The binder covers a largely hydrophobic surface, formed by a β-sheet and a neighbouring helix, on the GIY-YIG domain of the structure-specific endonuclease subunit SLX1 homolog from Drosophila sechellia.

Target sequence: HFYGVYLLCSQSLDPRYRGKCYVGFTVNPKRRIRQHNLGCDFGGARKTSRKGPWLMVMIVHGFPNNTVALQFEWAWQQPSLSTRLKM

Starting binder, a 66-residue minibinder and the first lead: QSREEEMIRAILILMLAALNTLPGSSAEDIWELAEEIEKEIKRLQAEAGVSGIVLHVFRPDEEEQQ

Modelled complex:
């Protein structure tokens, strides 16, 4: 089954939002990008609402189960990831 | 297990680097960076014989963008 951790990049013309990134998890990337671009009232996330349009730049998949995928998502979202990866 | 952990760590390092450069980058810079990451991941998978974890880049239809 598909377990994907993805990166979105905002294509907003607003300098506050242009280039902002969002990391998420999905089992259906096509549906998920639509949800983000429709906004939180239509299944998107609060953090991506009104900051679009969003492009899904890349996705990592092929995880053996959803637990590993969620652990990857968590690690990717952490501000201190670079310090952990220096080990 | 060890090879998978190394692959996951390599992917995380590359994607963290992309995340650190994206806030000031153009859309084309983002796709170029993602493409470089994809090539590096494919190279590592081929060398190590690891095929479970895949990076996929969602490029806009470049041939029609002009």
């Amino acid at each position: 089954h598909f377990y994907g951790v993805y990166l979105l990049c905002s294509q907003s013309l607003d300098p506050r939002y242009r280039g902002k990134c969002y990391v998420g998890f999905t089992v259906n990337p096509k549906r998920r990008i639509r949800q983000h671009n429709l906004g939180c009232d239509f299944g998107g996330a609060r953090k991506t609402s009104r900051k679009g349009p969003w492009l899904m730049v890349m996705i990592v998949h092929g995880f053996p189960n959803n637990t590993v995928a969620l652990q990857f998502e968590w690690a990717w979202q952490q501000p201190s990831l670079s310090t952990r990866l220096k080990m | 297990q060890s090879r998978e952990e190394e692959m996951i760590r390599a992917i995380l390092i590359l994607m963290l680097a992309a995340l650190n450069t994206l806030p000031g980058s153009s859309a084309e810079d983002i796709w170029e960076l993602a493409e470089e990451i994809e090539k590096e991941i494919k190279r590592l998978q081929a060398e190590a014989g690891v095929s479970g974890i895949v990076l996929h880049v969602f490029r806009p239809d470049e041939e029609e963008q002009q």

The binder's first helix lies against target F72 and W76, its second helix meets target C9 and V57, and its strand pairs with target V57 to H61. All structures and effects described here are computed predictions, with no experiment to confirm them.

## Trial 1

What does R9Q/V54R do to the starting binder? Computed binding stays level. Binder R9, in the first helix, only grazes target R84 and L85, so glutamine has little to lose. On the strand, R54 keeps valine's contact and backbone hydrogen bond with target H61.

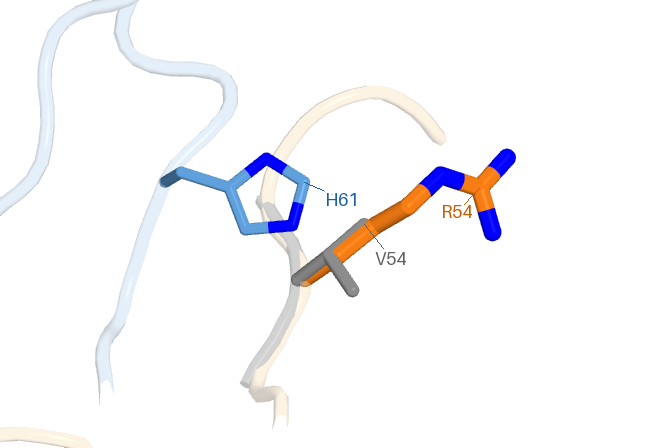
V54R beside target H61, with the old side chain gray, the new one orange and the target blue. These views use one predicted model apiece and draw its polar contacts as dashes; only those that persist from model to model count as bonds in the text.

## Trial 2

How does L22V/I30L fare? Predicted affinity is essentially unchanged. The shorter valine in the binder's loop lets go of target C21, while L30 in the second helix keeps target C9 but loses V57. Both lost contacts seem dispensable.

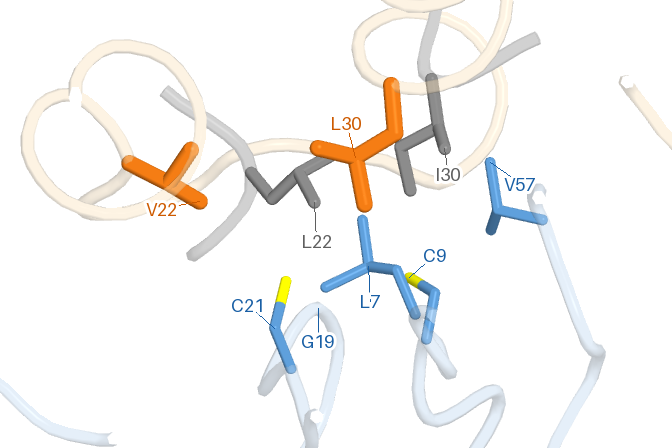
L22V/I30L with target L7, C9, G19, C21 and V57.

## Trial 3

What comes of R9I/V54T? The pair is computed to be neutral. Binder I9 rests against target L85, and T54 preserves the backbone bond to target H61, which needs no particular side chain. Binder I11 and M15 lose contact with target V60 and F72, respectively.

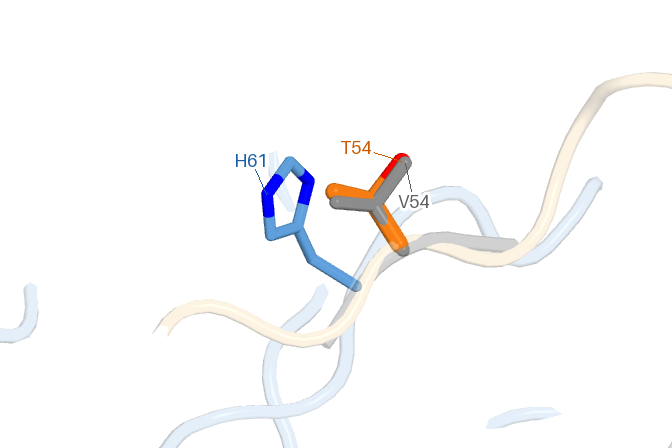
V54T beside target H61.

## Trial 4

What happens with L22Y/W31L? The design is expected to bind about as well as the current lead. Binder position 22 loses target C21, and position 31, in the second helix, loses target L55 and V57. The bulky tryptophan appears nonessential.

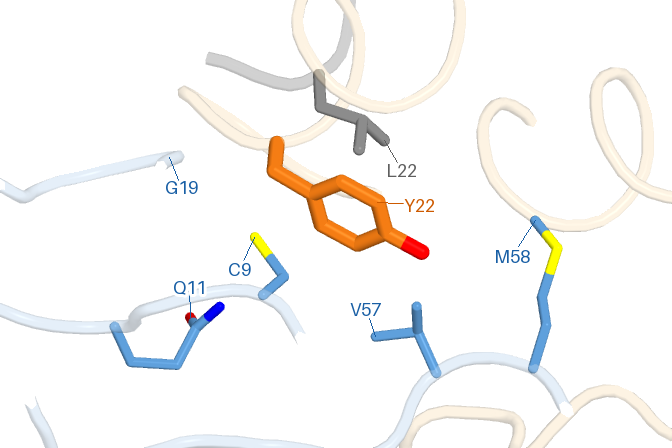
L22Y with target C9, Q11, G19, V57 and M58.

## Trial 5

Does S26M make a difference? Computed binding holds steady. Neither serine nor the longer, hydrophobic methionine makes lasting contact with the target from this binder loop.

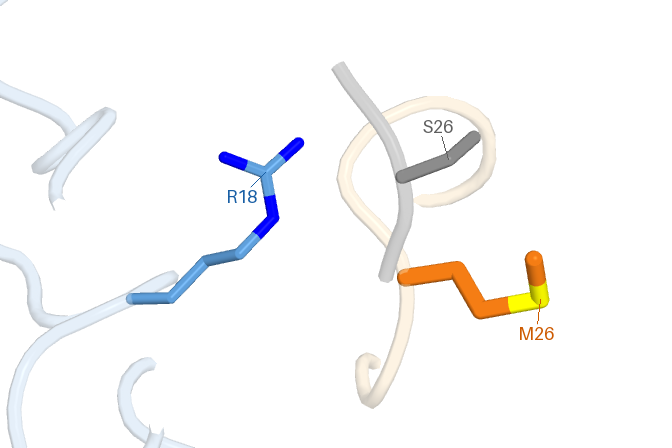
S26M near target R18.

## Trial 6

What is the effect of R9I/N20P? Predicted affinity increases, and this design becomes the current lead. The binder settles differently: I9 now meets target F72, and P20 brushes target L7, C21 and W76, where asparagine had no lasting partner. Binder I13 gains target F72 and A75, though some other first-helix contacts disappear.

R9I was neutral alongside V54T, so proline, which constrains the backbone, may help reseat the helix. Neither mutation is tested alone.

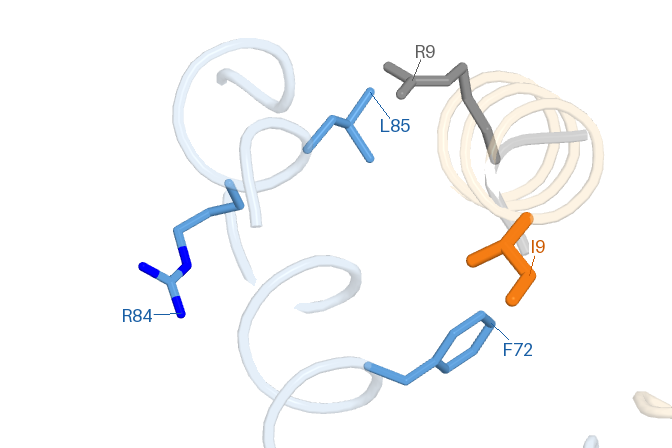
R9I with target F72, R84 and L85.

## Trial 7

Where does I13L/W31I take the design? Computed binding goes up, and both mutations join the current lead. In the first helix, L13 keeps target F72 and A75 and trades L81 for W76. The smaller I31 retains target V57 but gives up L55. Leucine may fit better between the two aromatic rings, although the mutations' contributions cannot be separated.

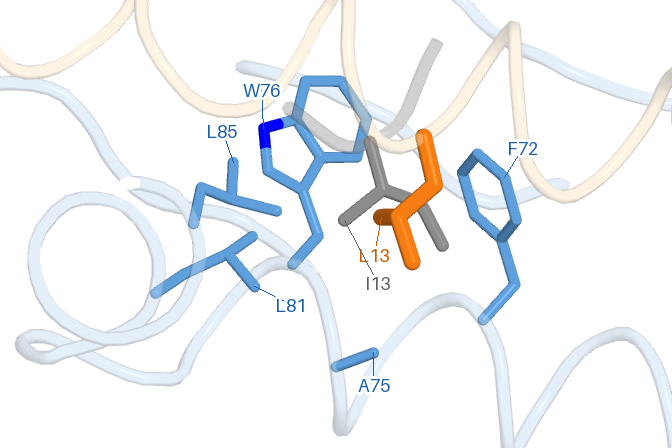
I13L with target F72, A75, W76, L81 and L85.

## Trial 8

How does G52N/I53L compare? Predicted affinity hardly moves. In the loop before the binder's strand, N52 skims target H61 and G62 just as glycine does. L53 keeps target F63 and adds V60, without evident benefit.

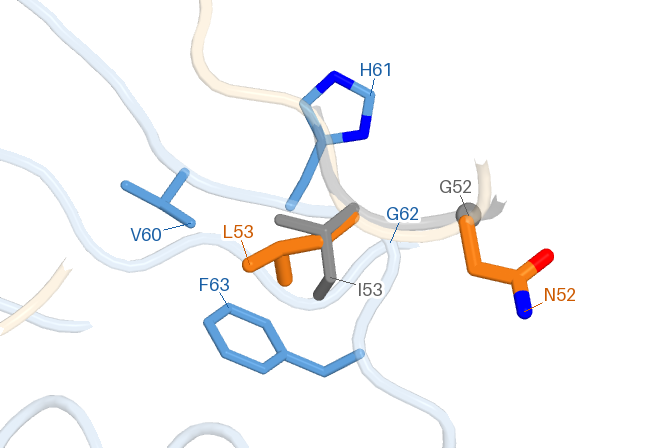
G52N/I53L with target V60, H61, G62 and F63.

## Trial 9

What does L12Y/F58M bring? It is computed to be strongly unfavorable. Tyrosine at binder position 12 keeps target F72 but leaves V60 for A75 and L81, while binder L16 loses target F72. On the strand, M58 retains the backbone bond to target V57 but loses phenylalanine's contact with target I59. An oversized tyrosine, the missing flat ring at 58, or both could be responsible.

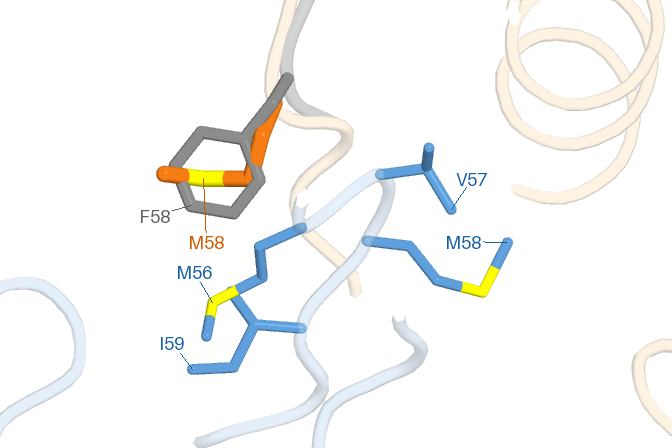
F58M with target M56, V57, M58 and I59.

## Trial 10

What about E64I, near the binder's C-terminus? This is expected to be a stronger binder, and the mutation is carried forward. Glutamate has no stable contact, whereas isoleucine nestles against target P29, K30, I33 and M56. It probably extends the interface by covering a mostly nonpolar patch that suits a charged side chain poorly.

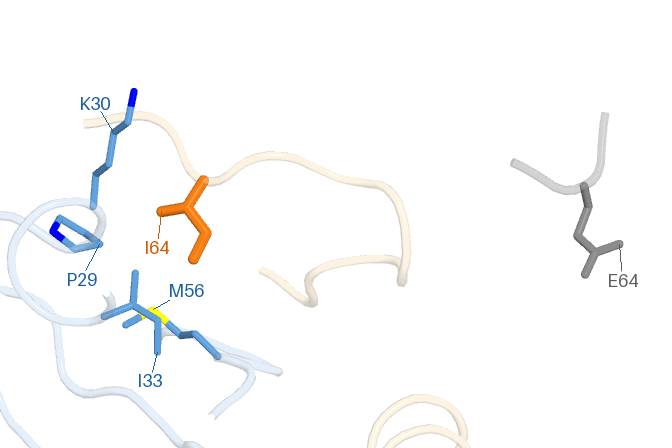
E64I with target P29, K30, I33 and M56.

## Trial 11

How does I53L/H56Q turn out? Predicted affinity decreases, so the current lead stays. In this lead binder I53 touches both target V60 and F63, but leucine keeps only F63. Q56 preserves the strand's backbone bond to target I59. Binder P20 also loses target L7 and W76, which may outweigh the contacts gained elsewhere.

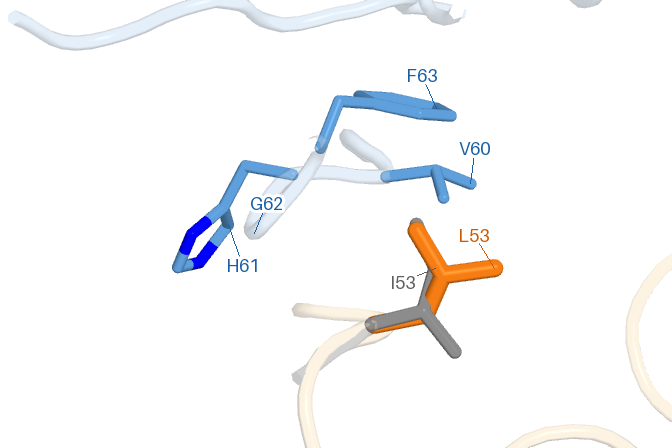
I53L with target V60, H61, G62 and F63.

## Trial 12

What follows from L16R/L19V in the first helix? Computed binding goes down sharply. Binder R16 hydrogen-bonds to the backbone of target A75, Q78, P79 and S80, but loses leucine's contact with target F72. V19 moves from target M58 to W76. The binder repositions, and its I9 and L13 also leave target F72, suggesting that the new polar bonds cannot replace the original hydrophobic fit.

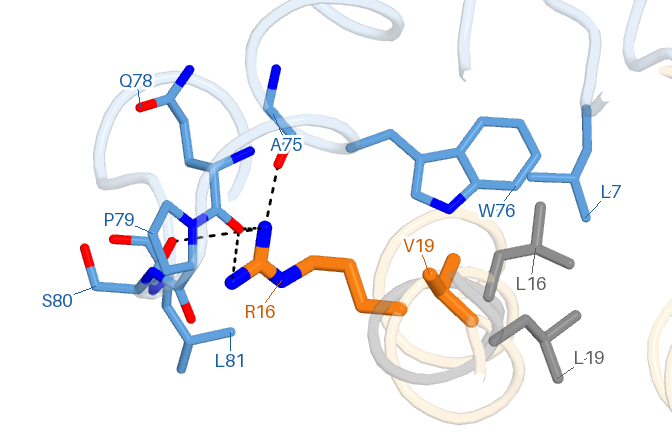
L16R/L19V with target L7, A75, W76 and Q78 to L81.

## Trial 13

And I53L/V54T? This is expected to be a weaker binder. L53 touches target V60, F63 and now F72, and T54 still bonds to target H61. However, binder L12 loses target V60, and binder P20 loses target L7 and W76. Both mutations appeared in neutral pairs on earlier leads, so the cost may depend on their surroundings.

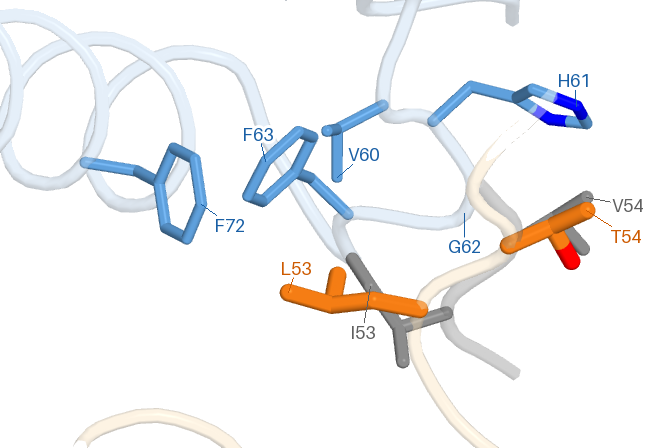
I53L/V54T with target V60 to F63 and F72.

## Trial 14

What does L14E/H56Q change? Predicted affinity remains about the same. Binder E14 forms a salt bridge with target R84 where leucine had no persistent contact, and Q56 keeps the backbone bond to target I59 while adding packing there. The tolerance of H56Q here points toward I53L as the cause of the decline in trial 11.

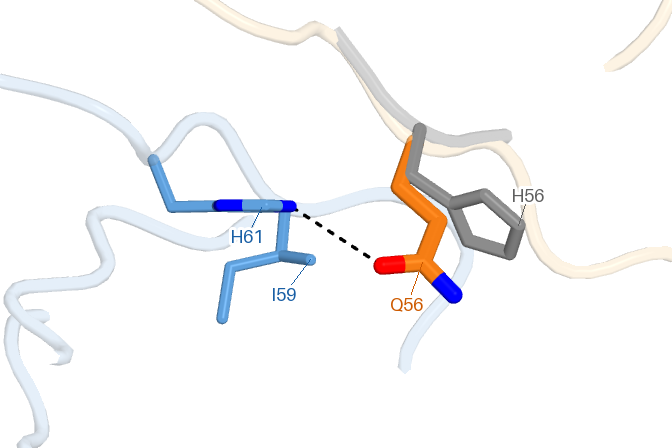
H56Q with target I59 and H61.

## Trial 15

What is the result of A17G/I53M? The pair is computed to be unfavorable. Methionine at binder position 53 keeps target F63 but exchanges V60 for G62. Glycine at 17 contacts the target only lightly, as alanine does, yet could loosen the first helix, where binder L16 loses target F72. Either mutation might explain the drop.

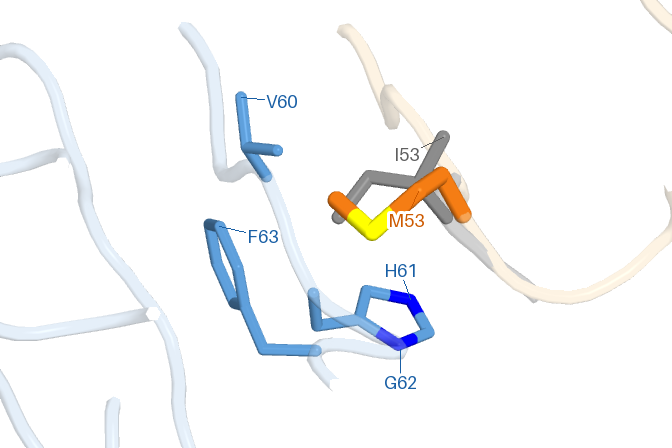
I53M with target V60, H61, G62 and F63.

## Trial 16

How does the binder respond to L12R/A27Q? Predicted affinity decreases steeply. R12 loses leucine's hold on target V60 and F72, and Q27 in the second helix loses alanine's contact with target C9. The binder shifts, pulling its I9 and L13 off target F72. A charge at this hydrophobic centre is a plausible cause, though A27Q may contribute.

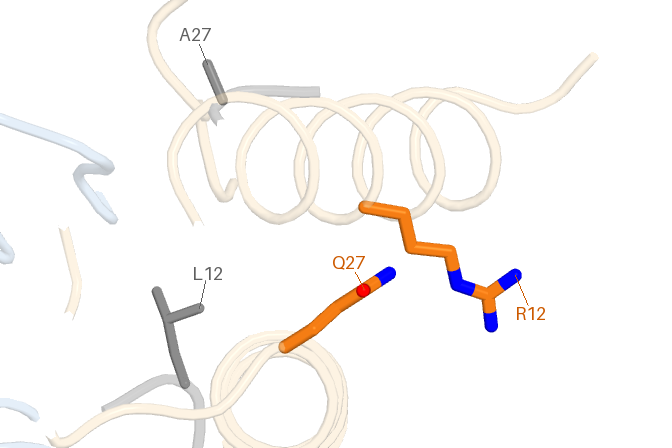
L12R/A27Q, with no target residue close enough to be drawn.

## Trial 17

What does L13F/I31W do? Computed binding goes down. Binder F13 touches the same target F72, A75 and W76 as leucine, and the restored W31 adds target C9 and L55. Meanwhile, binder A27 and A34 lose target C9 and M58, respectively. The larger rings may crowd the interface, but the contacts do not settle the cause.

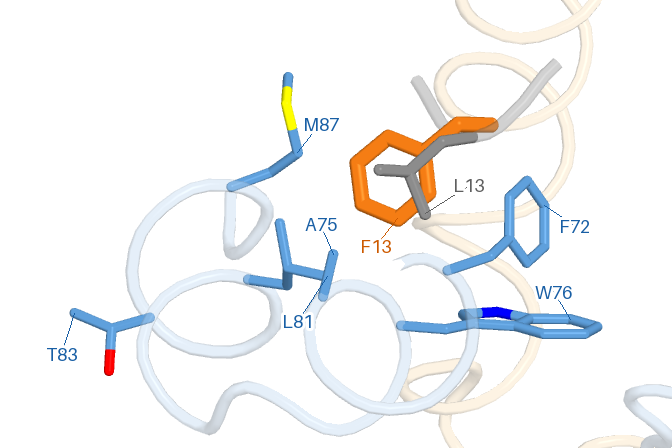
L13F with target F72, A75, W76, L81, T83 and M87.

## What the target asks of a binder

The best design is the lead from trial 10, carrying R9I/I13L/N20P/W31I/E64I. Its interface is confidently modelled, and its predicted affinity is far above that of the starting binder.

Final sequence: QSREEEMIIAILLLMLAALPTLPGSSAEDIIELAEEIEKEIKRLQAEAGVSGIVLHVFRPDEEIQQ

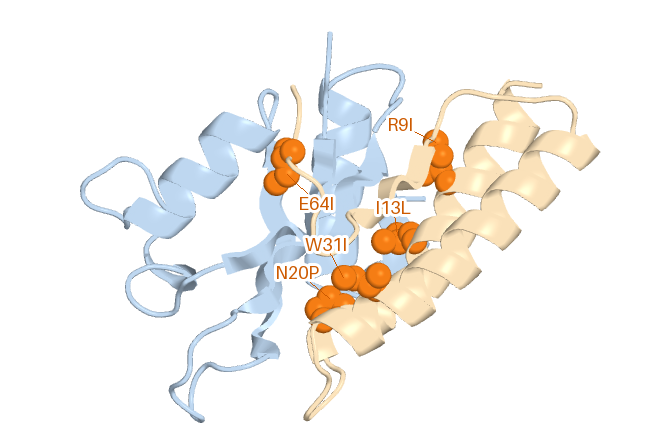
The final complex, with the target pale blue, the binder pale orange and side chains that differ from the start as orange spheres.

The predictions favor medium-sized aliphatic side chains along the first helix: binder I9, L12, L13 and L16 around target F72, with P20 against target L7 and W76. The second helix fits with compact residues, A27, I31 and A34, against target C9, V57 and M58.

They also favor keeping the strand's backbone pairing, flanked by binder I53 at target V60 and F63, and binder F58 over target M56 to I59. Binder positions 54 and 56 can accept polar side chains. Isoleucine at 64, covering target P29, K30, I33 and M56, is the only predicted gain traced to a single mutation.

The predictions argue against arginine at binder positions 12 or 16, aromatic rings at 12 or 13, glycine at 17, and replacing I53 or F58 in the final design, although each warning comes from paired mutations. Extra hydrogen bonds or a salt bridge bring no computed gain in these trials, where the hydrophobic fit appears to matter most.